# Side-chain chemistry at the interface between a minibinder and RaiA

A lone phenylalanine, with an aspartate nearby on either side, marks a largely polar site on the ribosome-associated translation inhibitor RaiA from Candidatus Doudnabacteria. Here a 92-residue minibinder is edited against that site. All structures and binding outcomes are computer predictions, and none has been measured.

Target sequence: MKIAIKGTNLQLTSSIKQYVEEKVGNLDKYLKHVIEAKVELEKDRHHHTGDVMRAEVMLVLGSKILRADASSEDIFASVDLVIPKLKEQISKFKDKRETLKRRGARSAKKKF

Starting binder: MSVDDILRLAEDIASAVGNGEAARKVIDLIRSFVDSGTFTEASVSDIRRRLYRFADRFEQRNADAENADEAEEFVEEVSRLADKLREFVEEQ

On the target, Phe76 and Asp80 lie in a helix, with Asp74 in an adjoining loop. A second helical stretch runs from Ser14 to Lys23, preceded by loop residues Gln11 and Thr13. The binder meets this surface with its third and fourth helices. Each mutant is made from, and compared with, the best design so far, called the working design.

## 1. Y52M

Bearing Y52M, the binder is predicted to bind less strongly. Its Tyr52, on helix 3, packs against the target's Ser15, Tyr19 and Phe76, whereas the methionine mutant has no reliable pose. A flexible chain probably substitutes poorly for a broad ring among these aromatic neighbours.

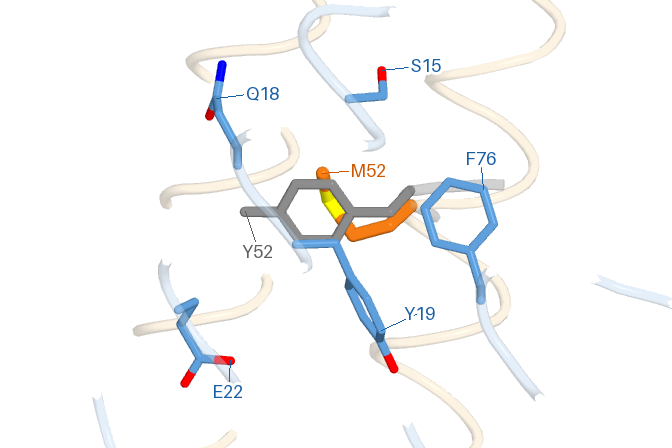
Y52M near the target's Ser15, Tyr19 and Phe76, with the old side chain gray, the new one orange and target residues blue. In every panel, a dashed line is a polar contact in that particular model; a bond that most other predictions lack is treated as absent in the text.

## 2. S79E and E90T

For S79E with E90T, the predicted effect is strongly unfavorable. On binder helix 4, Ser79 hydrogen-bonds to the target's Gln18, while Glu90 has no lasting contact. The mutant cannot be placed with confidence. Position 79 is the likelier cause, since it touches the target, but the edits are not separated.

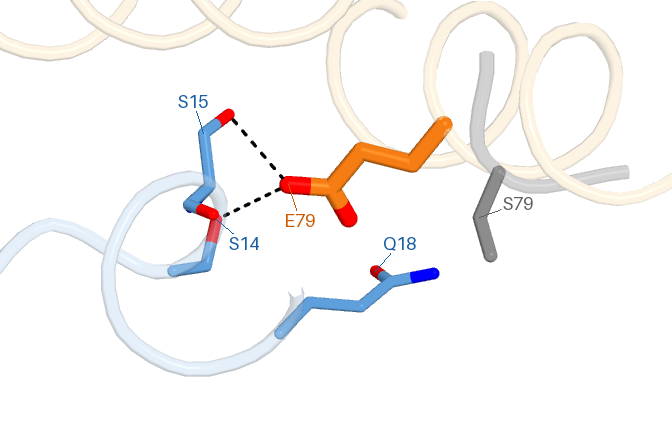
S79E beside the target's Ser14, Ser15 and Gln18.

## 3. V75A and S79F

If we introduce V75A and S79F, the model predicts tighter binding. On helix 4, Val75 packs against the target's Ser14, while the smaller alanine only grazes Ser14 and Ser15. Phe79 trades the serine's hydrogen bond for packing across the target's Ser14, Ser15 and Gln18, and the binder's Ser45 loses its hydrogen bond to Lys23.

The ring may cover this polar surface better, with alanine making room, though neither edit can be credited alone. Both enter the working design.

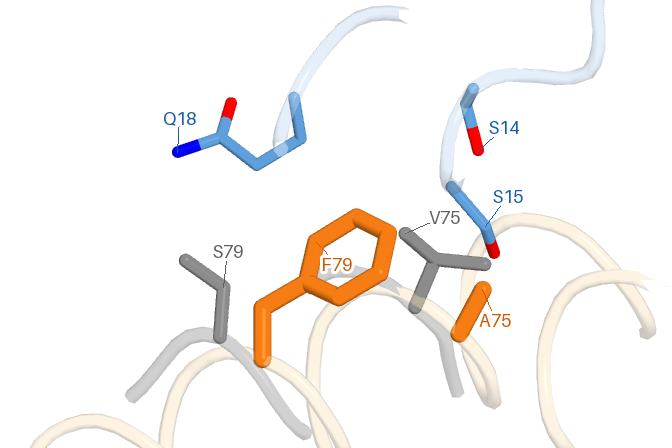
V75A and S79F with the target's Ser14, Ser15 and Gln18.

## 4. R49K and E72H

Carrying R49K and E72H, the binder is expected to bind far less readily. On helix 3, Lys49 keeps the arginine's salt bridge to the target's Asp80, but packs on Tyr19 and Phe76 instead of Phe76 and Ala77. On helix 4, His72 hydrogen-bonds to the target's Ser14, which Glu72 only brushes. These contacts do not explain the loss.

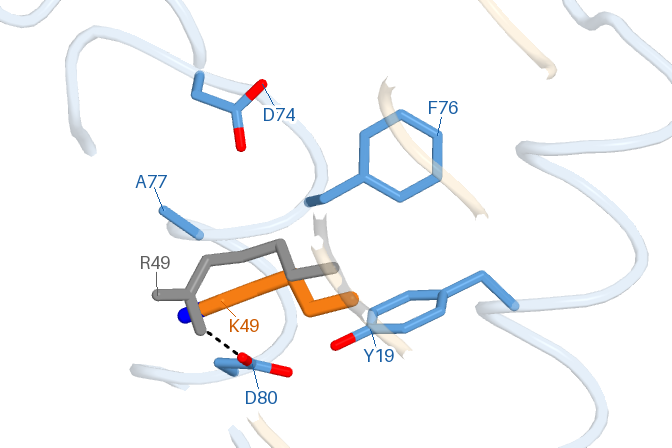
R49K among the target's Tyr19, Phe76, Ala77 and Asp80.

## 5. E72H

With E72H alone, the binder is predicted to bind much less strongly. Both side chains merely skim the target's Ser14, but other contacts shift. The binder's Ser45 regains the target's Lys23, Asp56 moves its packing from Ile16 to Ser15, and Glu59 loses contact with Thr13 and the Ser14 backbone. The histidine may unsettle this end of the interface. It could account for the previous loss, leaving the effect of R49K unknown.

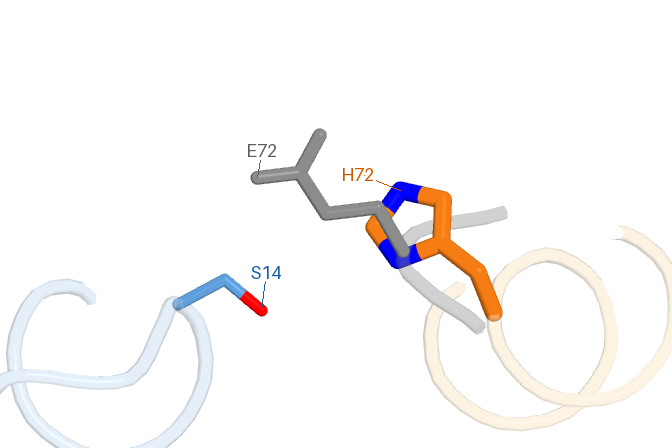
E72H next to the target's Ser14.

## 6. Y52V and D56E

The computed effect of Y52V with D56E is very unfavorable. The binder's Tyr52 now packs on the target's Ser15, Gln18, Tyr19 and Phe76. Asp56, one turn along, hydrogen-bonds to Thr13 and Ser15 and packs on Ile16 and Phe76. No dependable pose remains. Valine may be too small, glutamate too long, or both.

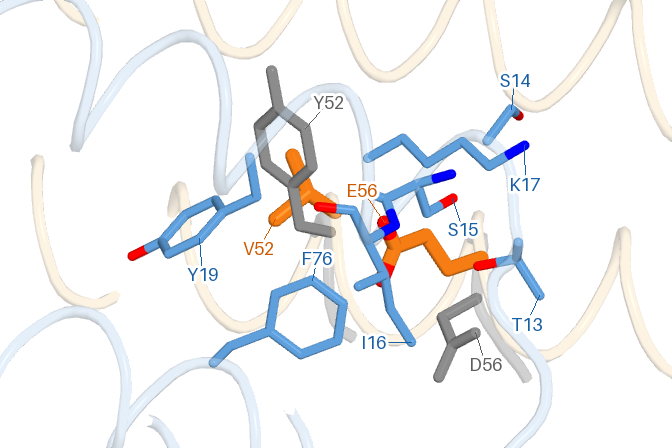
Y52V and D56E laid onto the earlier design's pose, near the target's Thr13, Ser15, Ile16, Tyr19 and Phe76.

## 7. Y52A

Introducing Y52A gives much looser predicted binding. Alanine removes the ring that spans the target's Tyr19 and Phe76, and the binder's placement becomes uncertain. This single edit supports the inference that the ring anchors the interface.

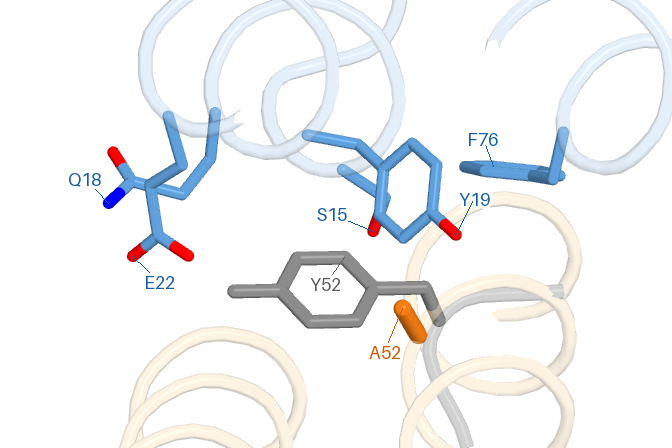
Y52A laid onto the earlier design's pose, facing the target's Ser15, Gln18, Tyr19 and Phe76.

## 8. R53H

Given R53H, the binder is expected to engage the target far less readily. Arg53, on helix 3, forms a salt bridge with the target's Asp74 and packs on Phe76. The mutant yields no trustworthy pose. Histidine, shorter and mostly neutral, probably lacks the reach and charge for both roles.

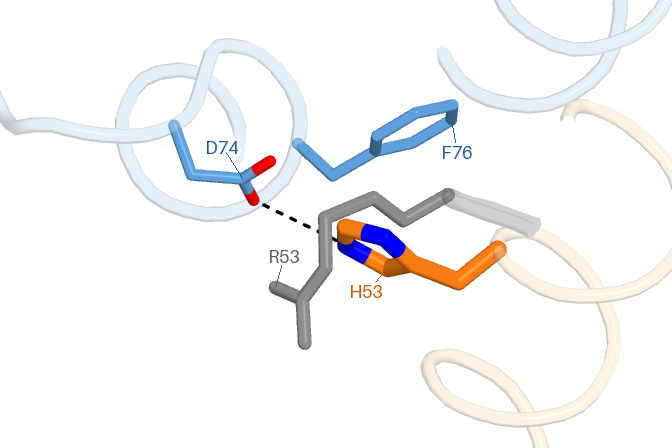
R53H beside the target's Asp74 and Phe76.

## 9. R48K

Bearing R48K, the binder has about the same predicted binding strength. Lysine preserves the salt bridge from this helix 3 position to the target's Glu22, although the binder's Arg86 loses its own bridge to that residue. Either positive side chain appears to serve. With no clear gain, the working design keeps arginine.

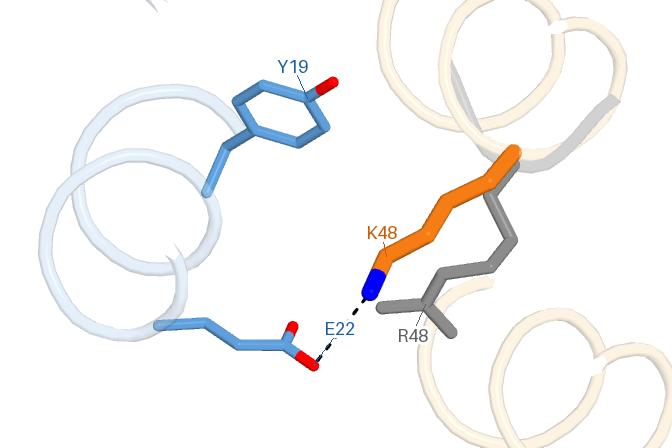
R48K with the target's Tyr19 and Glu22.

## 10. R48M

R48M is strongly unfavorable in the prediction. The salt bridge to the target's Glu22 disappears, and methionine makes only glancing contact with Tyr19. Since methionine is long but neutral, the comparison with lysine suggests that charge is what matters here.

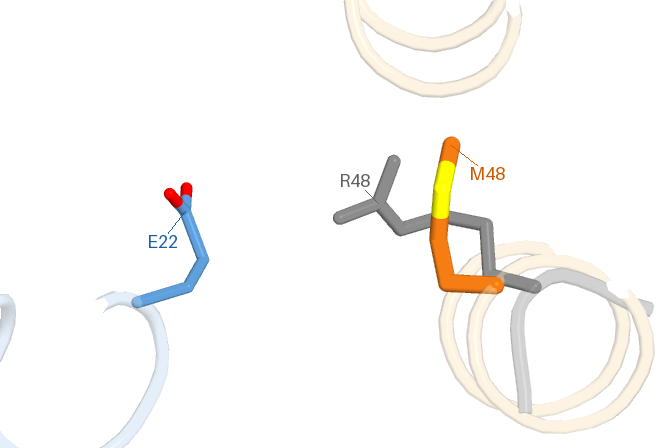
R48M near the target's Glu22.

## 11. R53Q

If we introduce R53Q, we see looser modelled binding. Glutamine hydrogen-bonds to the target's Asp74 and packs on Asp74 and Phe76, but cannot form a salt bridge. The loss is milder than with histidine, suggesting that a flexible polar chain recovers part of the arginine's role.

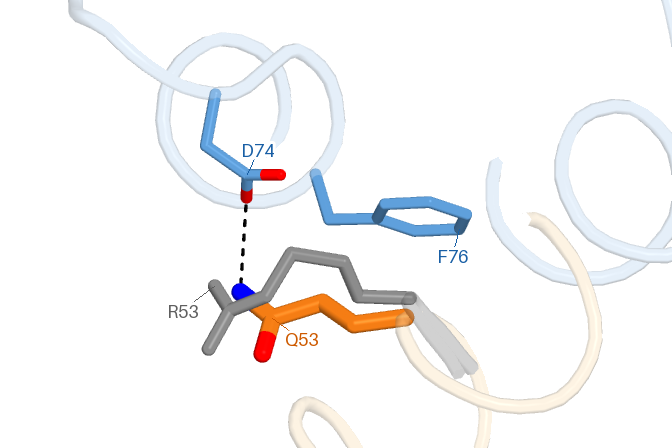
R53Q against the target's Asp74 and Phe76.

## 12. Y52L and Q60H

With Y52L and Q60H, the binder is predicted to bind far less readily, and its pose is unresolved. Leucine offers no flat ring to the target's Tyr19 and Phe76. Gln60, also on binder helix 3, has only slight contact with the target's Gln11 and Thr13. The result fits the other Tyr52 replacements, though histidine may contribute.

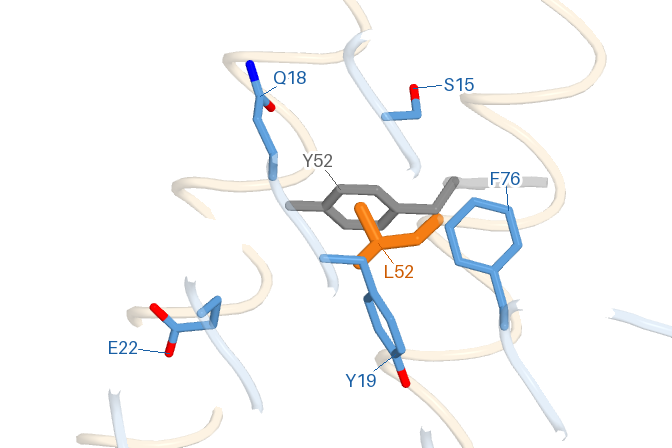
Y52L near the target's Ser15, Gln18, Tyr19 and Phe76.

## 13. Q60Y

Carrying Q60Y, the binder is expected to bind much less strongly. The model finds no convincing arrangement, a loss that the glutamine's faint contacts with the target's Gln11 and Thr13 do not explain. A bulky ring may fit poorly beside this loop.

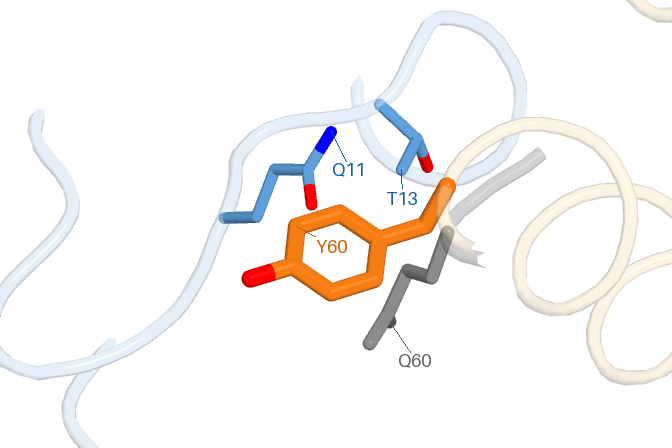
Q60Y laid onto the earlier design's pose, beside the target's Gln11 and Thr13.

## 14. R48T and E59M

For R48T with E59M, the prediction is sharply unfavorable, with no settled pose. Threonine removes the charge facing the target's Glu22. Glu59, on binder helix 3, packs on the target's Thr13 and Ser14 and hydrogen-bonds to the side chains and backbone of Ser14 and Ser15, bonds that methionine cannot reproduce. Given R48M, the lost positive charge could suffice, so the effect of E59M is unclear.

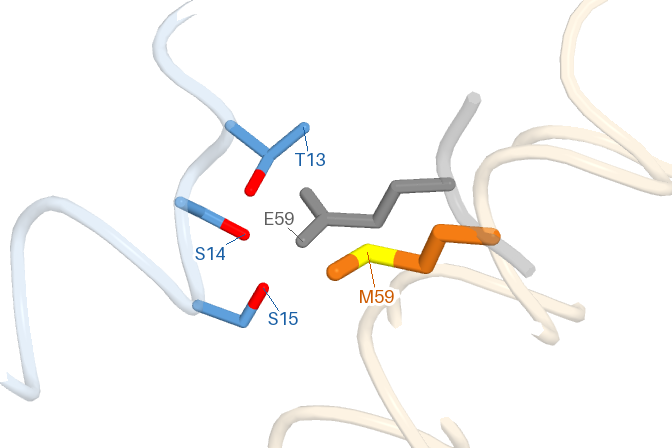
E59M near the target's Thr13, Ser14 and Ser15.

## 15. E59D and A75P

Introducing E59D and A75P leads to far looser computed binding and an uncertain pose. Aspartate shortens the side chain facing the target's Thr13, Ser14 and Ser15. Proline replaces an alanine with little target contact, but it lacks a backbone amide hydrogen and may distort binder helix 4. Either edit could be responsible.

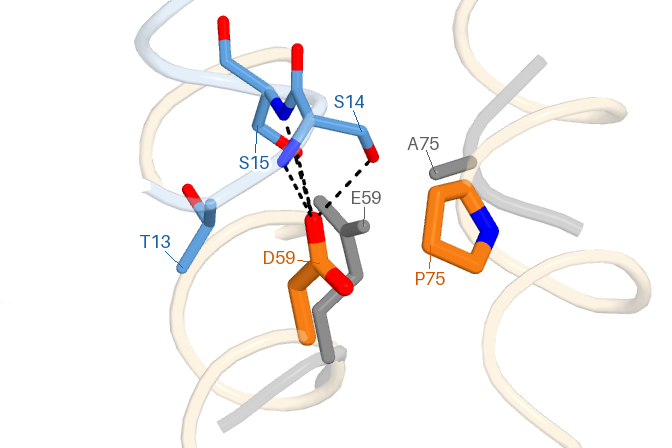
E59D and A75P with the target's Thr13, Ser14 and Ser15.

## 16. E59M and F79Y

Given E59M and F79Y, the binder is predicted to bind far less readily and cannot be reliably positioned. Tyrosine adds a hydroxyl to the ring lying on the target's Ser14, Ser15 and Gln18, where it may be hard to accommodate. Methionine again comes with a second edit, so the cause stays open.

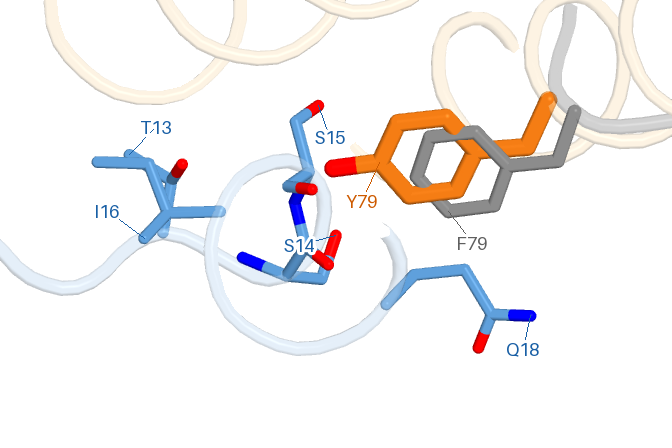
F79Y laid onto the earlier design's pose, near the target's Ser14, Ser15 and Gln18.

## 17. R49Q

Bearing R49Q, the binder is modelled as binding much less strongly, without a credible pose. Arg49 packs on the target's Phe76 and Ala77 and forms a salt bridge with Asp80. Glutamine is shorter and neutral, so it plausibly gives up both reach and electrostatic attraction.

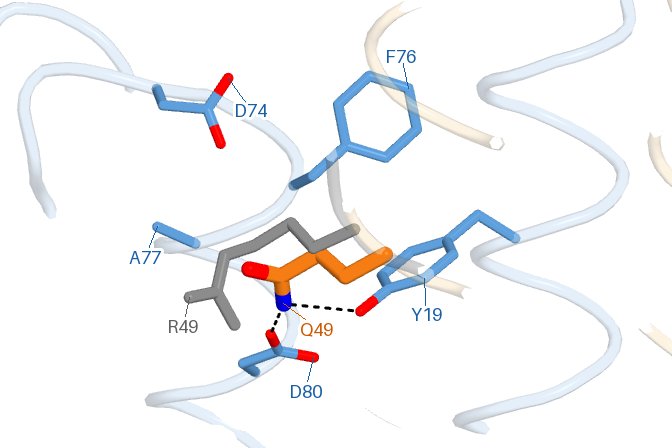
R49Q among the target's Phe76, Ala77 and Asp80.

## 18. R53A and F79L

The predicted effect of R53A with F79L is heavily unfavorable. Ala53 still packs on the target's Phe76 but loses the bridge to Asp74. Leu79 retains the target's Ser15 and Gln18 but not Ser14. The binder's Gln60 gains packing on Thr13, while Glu59 loses its Ser14 packing and its hydrogen bonds to the target backbone. The loss agrees with the other Arg53 mutants, though leucine's share is unknown.

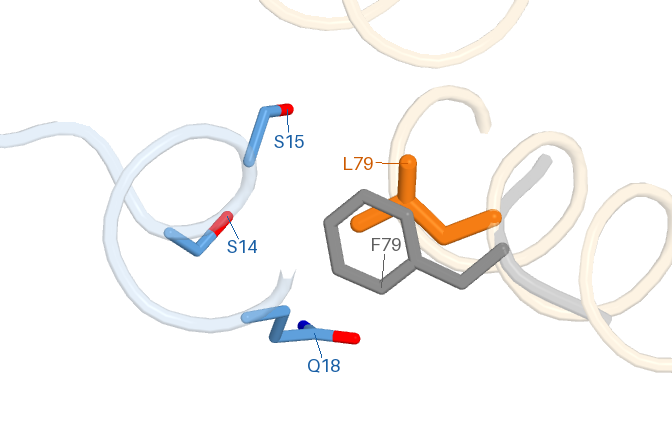
F79L against the target's Ser14, Ser15 and Gln18.

## 19. E59L

If we introduce E59L, the model predicts tighter binding. Leucine keeps only the packing on the target's Thr13, giving up the glutamate's hydrogen bonds to Ser14 and Ser15. The binder's Glu72 now hydrogen-bonds to Ser14, and Tyr52 replaces Asp56 in making a backbone hydrogen bond with Ser15.

Leucine may suit the threonine's methyl group and avoid the cost of stripping water from a carboxylate, while neighbours satisfy the serines. The edit joins the working design.

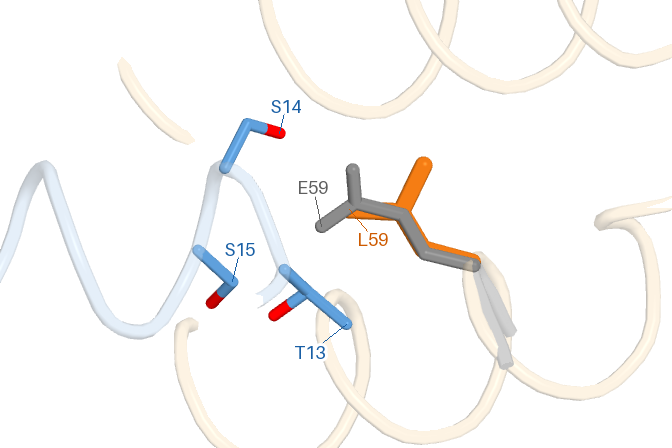
E59L beside the target's Thr13, Ser14 and Ser15.

## The final design and what the target favors

The best design overall carries E59L, V75A and S79F. It has a confidently modelled interface and is predicted to bind far better than the starting binder.

Final binder: MSVDDILRLAEDIASAVGNGEAARKVIDLIRSFVDSGTFTEASVSDIRRRLYRFADRFLQRNADAENADEAEEFAEEVFRLADKLREFVEEQ

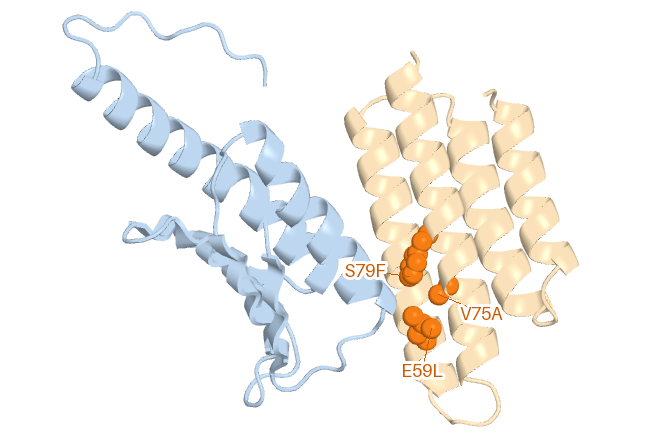
The final complex, with the target pale blue, the binder pale orange and side chains that differ from the start as orange spheres.

The predictions favor an aromatic centre bordered by positive charge. The binder's Tyr52 covers the target's Tyr19 and Phe76, and no replacement tried matches it. Arginines at binder positions 49 and 53 pack on Phe76 while pairing with the target's Asp80 and Asp74, respectively. Position 48 takes arginine or lysine opposite the target's Glu22.

Around the target's Thr13 to Gln18, the predictions favor leucine at binder position 59 and phenylalanine at 79 together with alanine at 75, even at the cost of hydrogen bonds. The binder's Asp56 and Glu72 supply polar partners for Thr13 and Ser14, although Asp56 is never varied alone.

The changes to avoid, according to the predictions, are removing the ring at binder position 52, neutralizing 48, 49 or 53, and placing histidine at 72 or tyrosine at 60, where the original side chains make little contact when edited yet the predicted losses are large.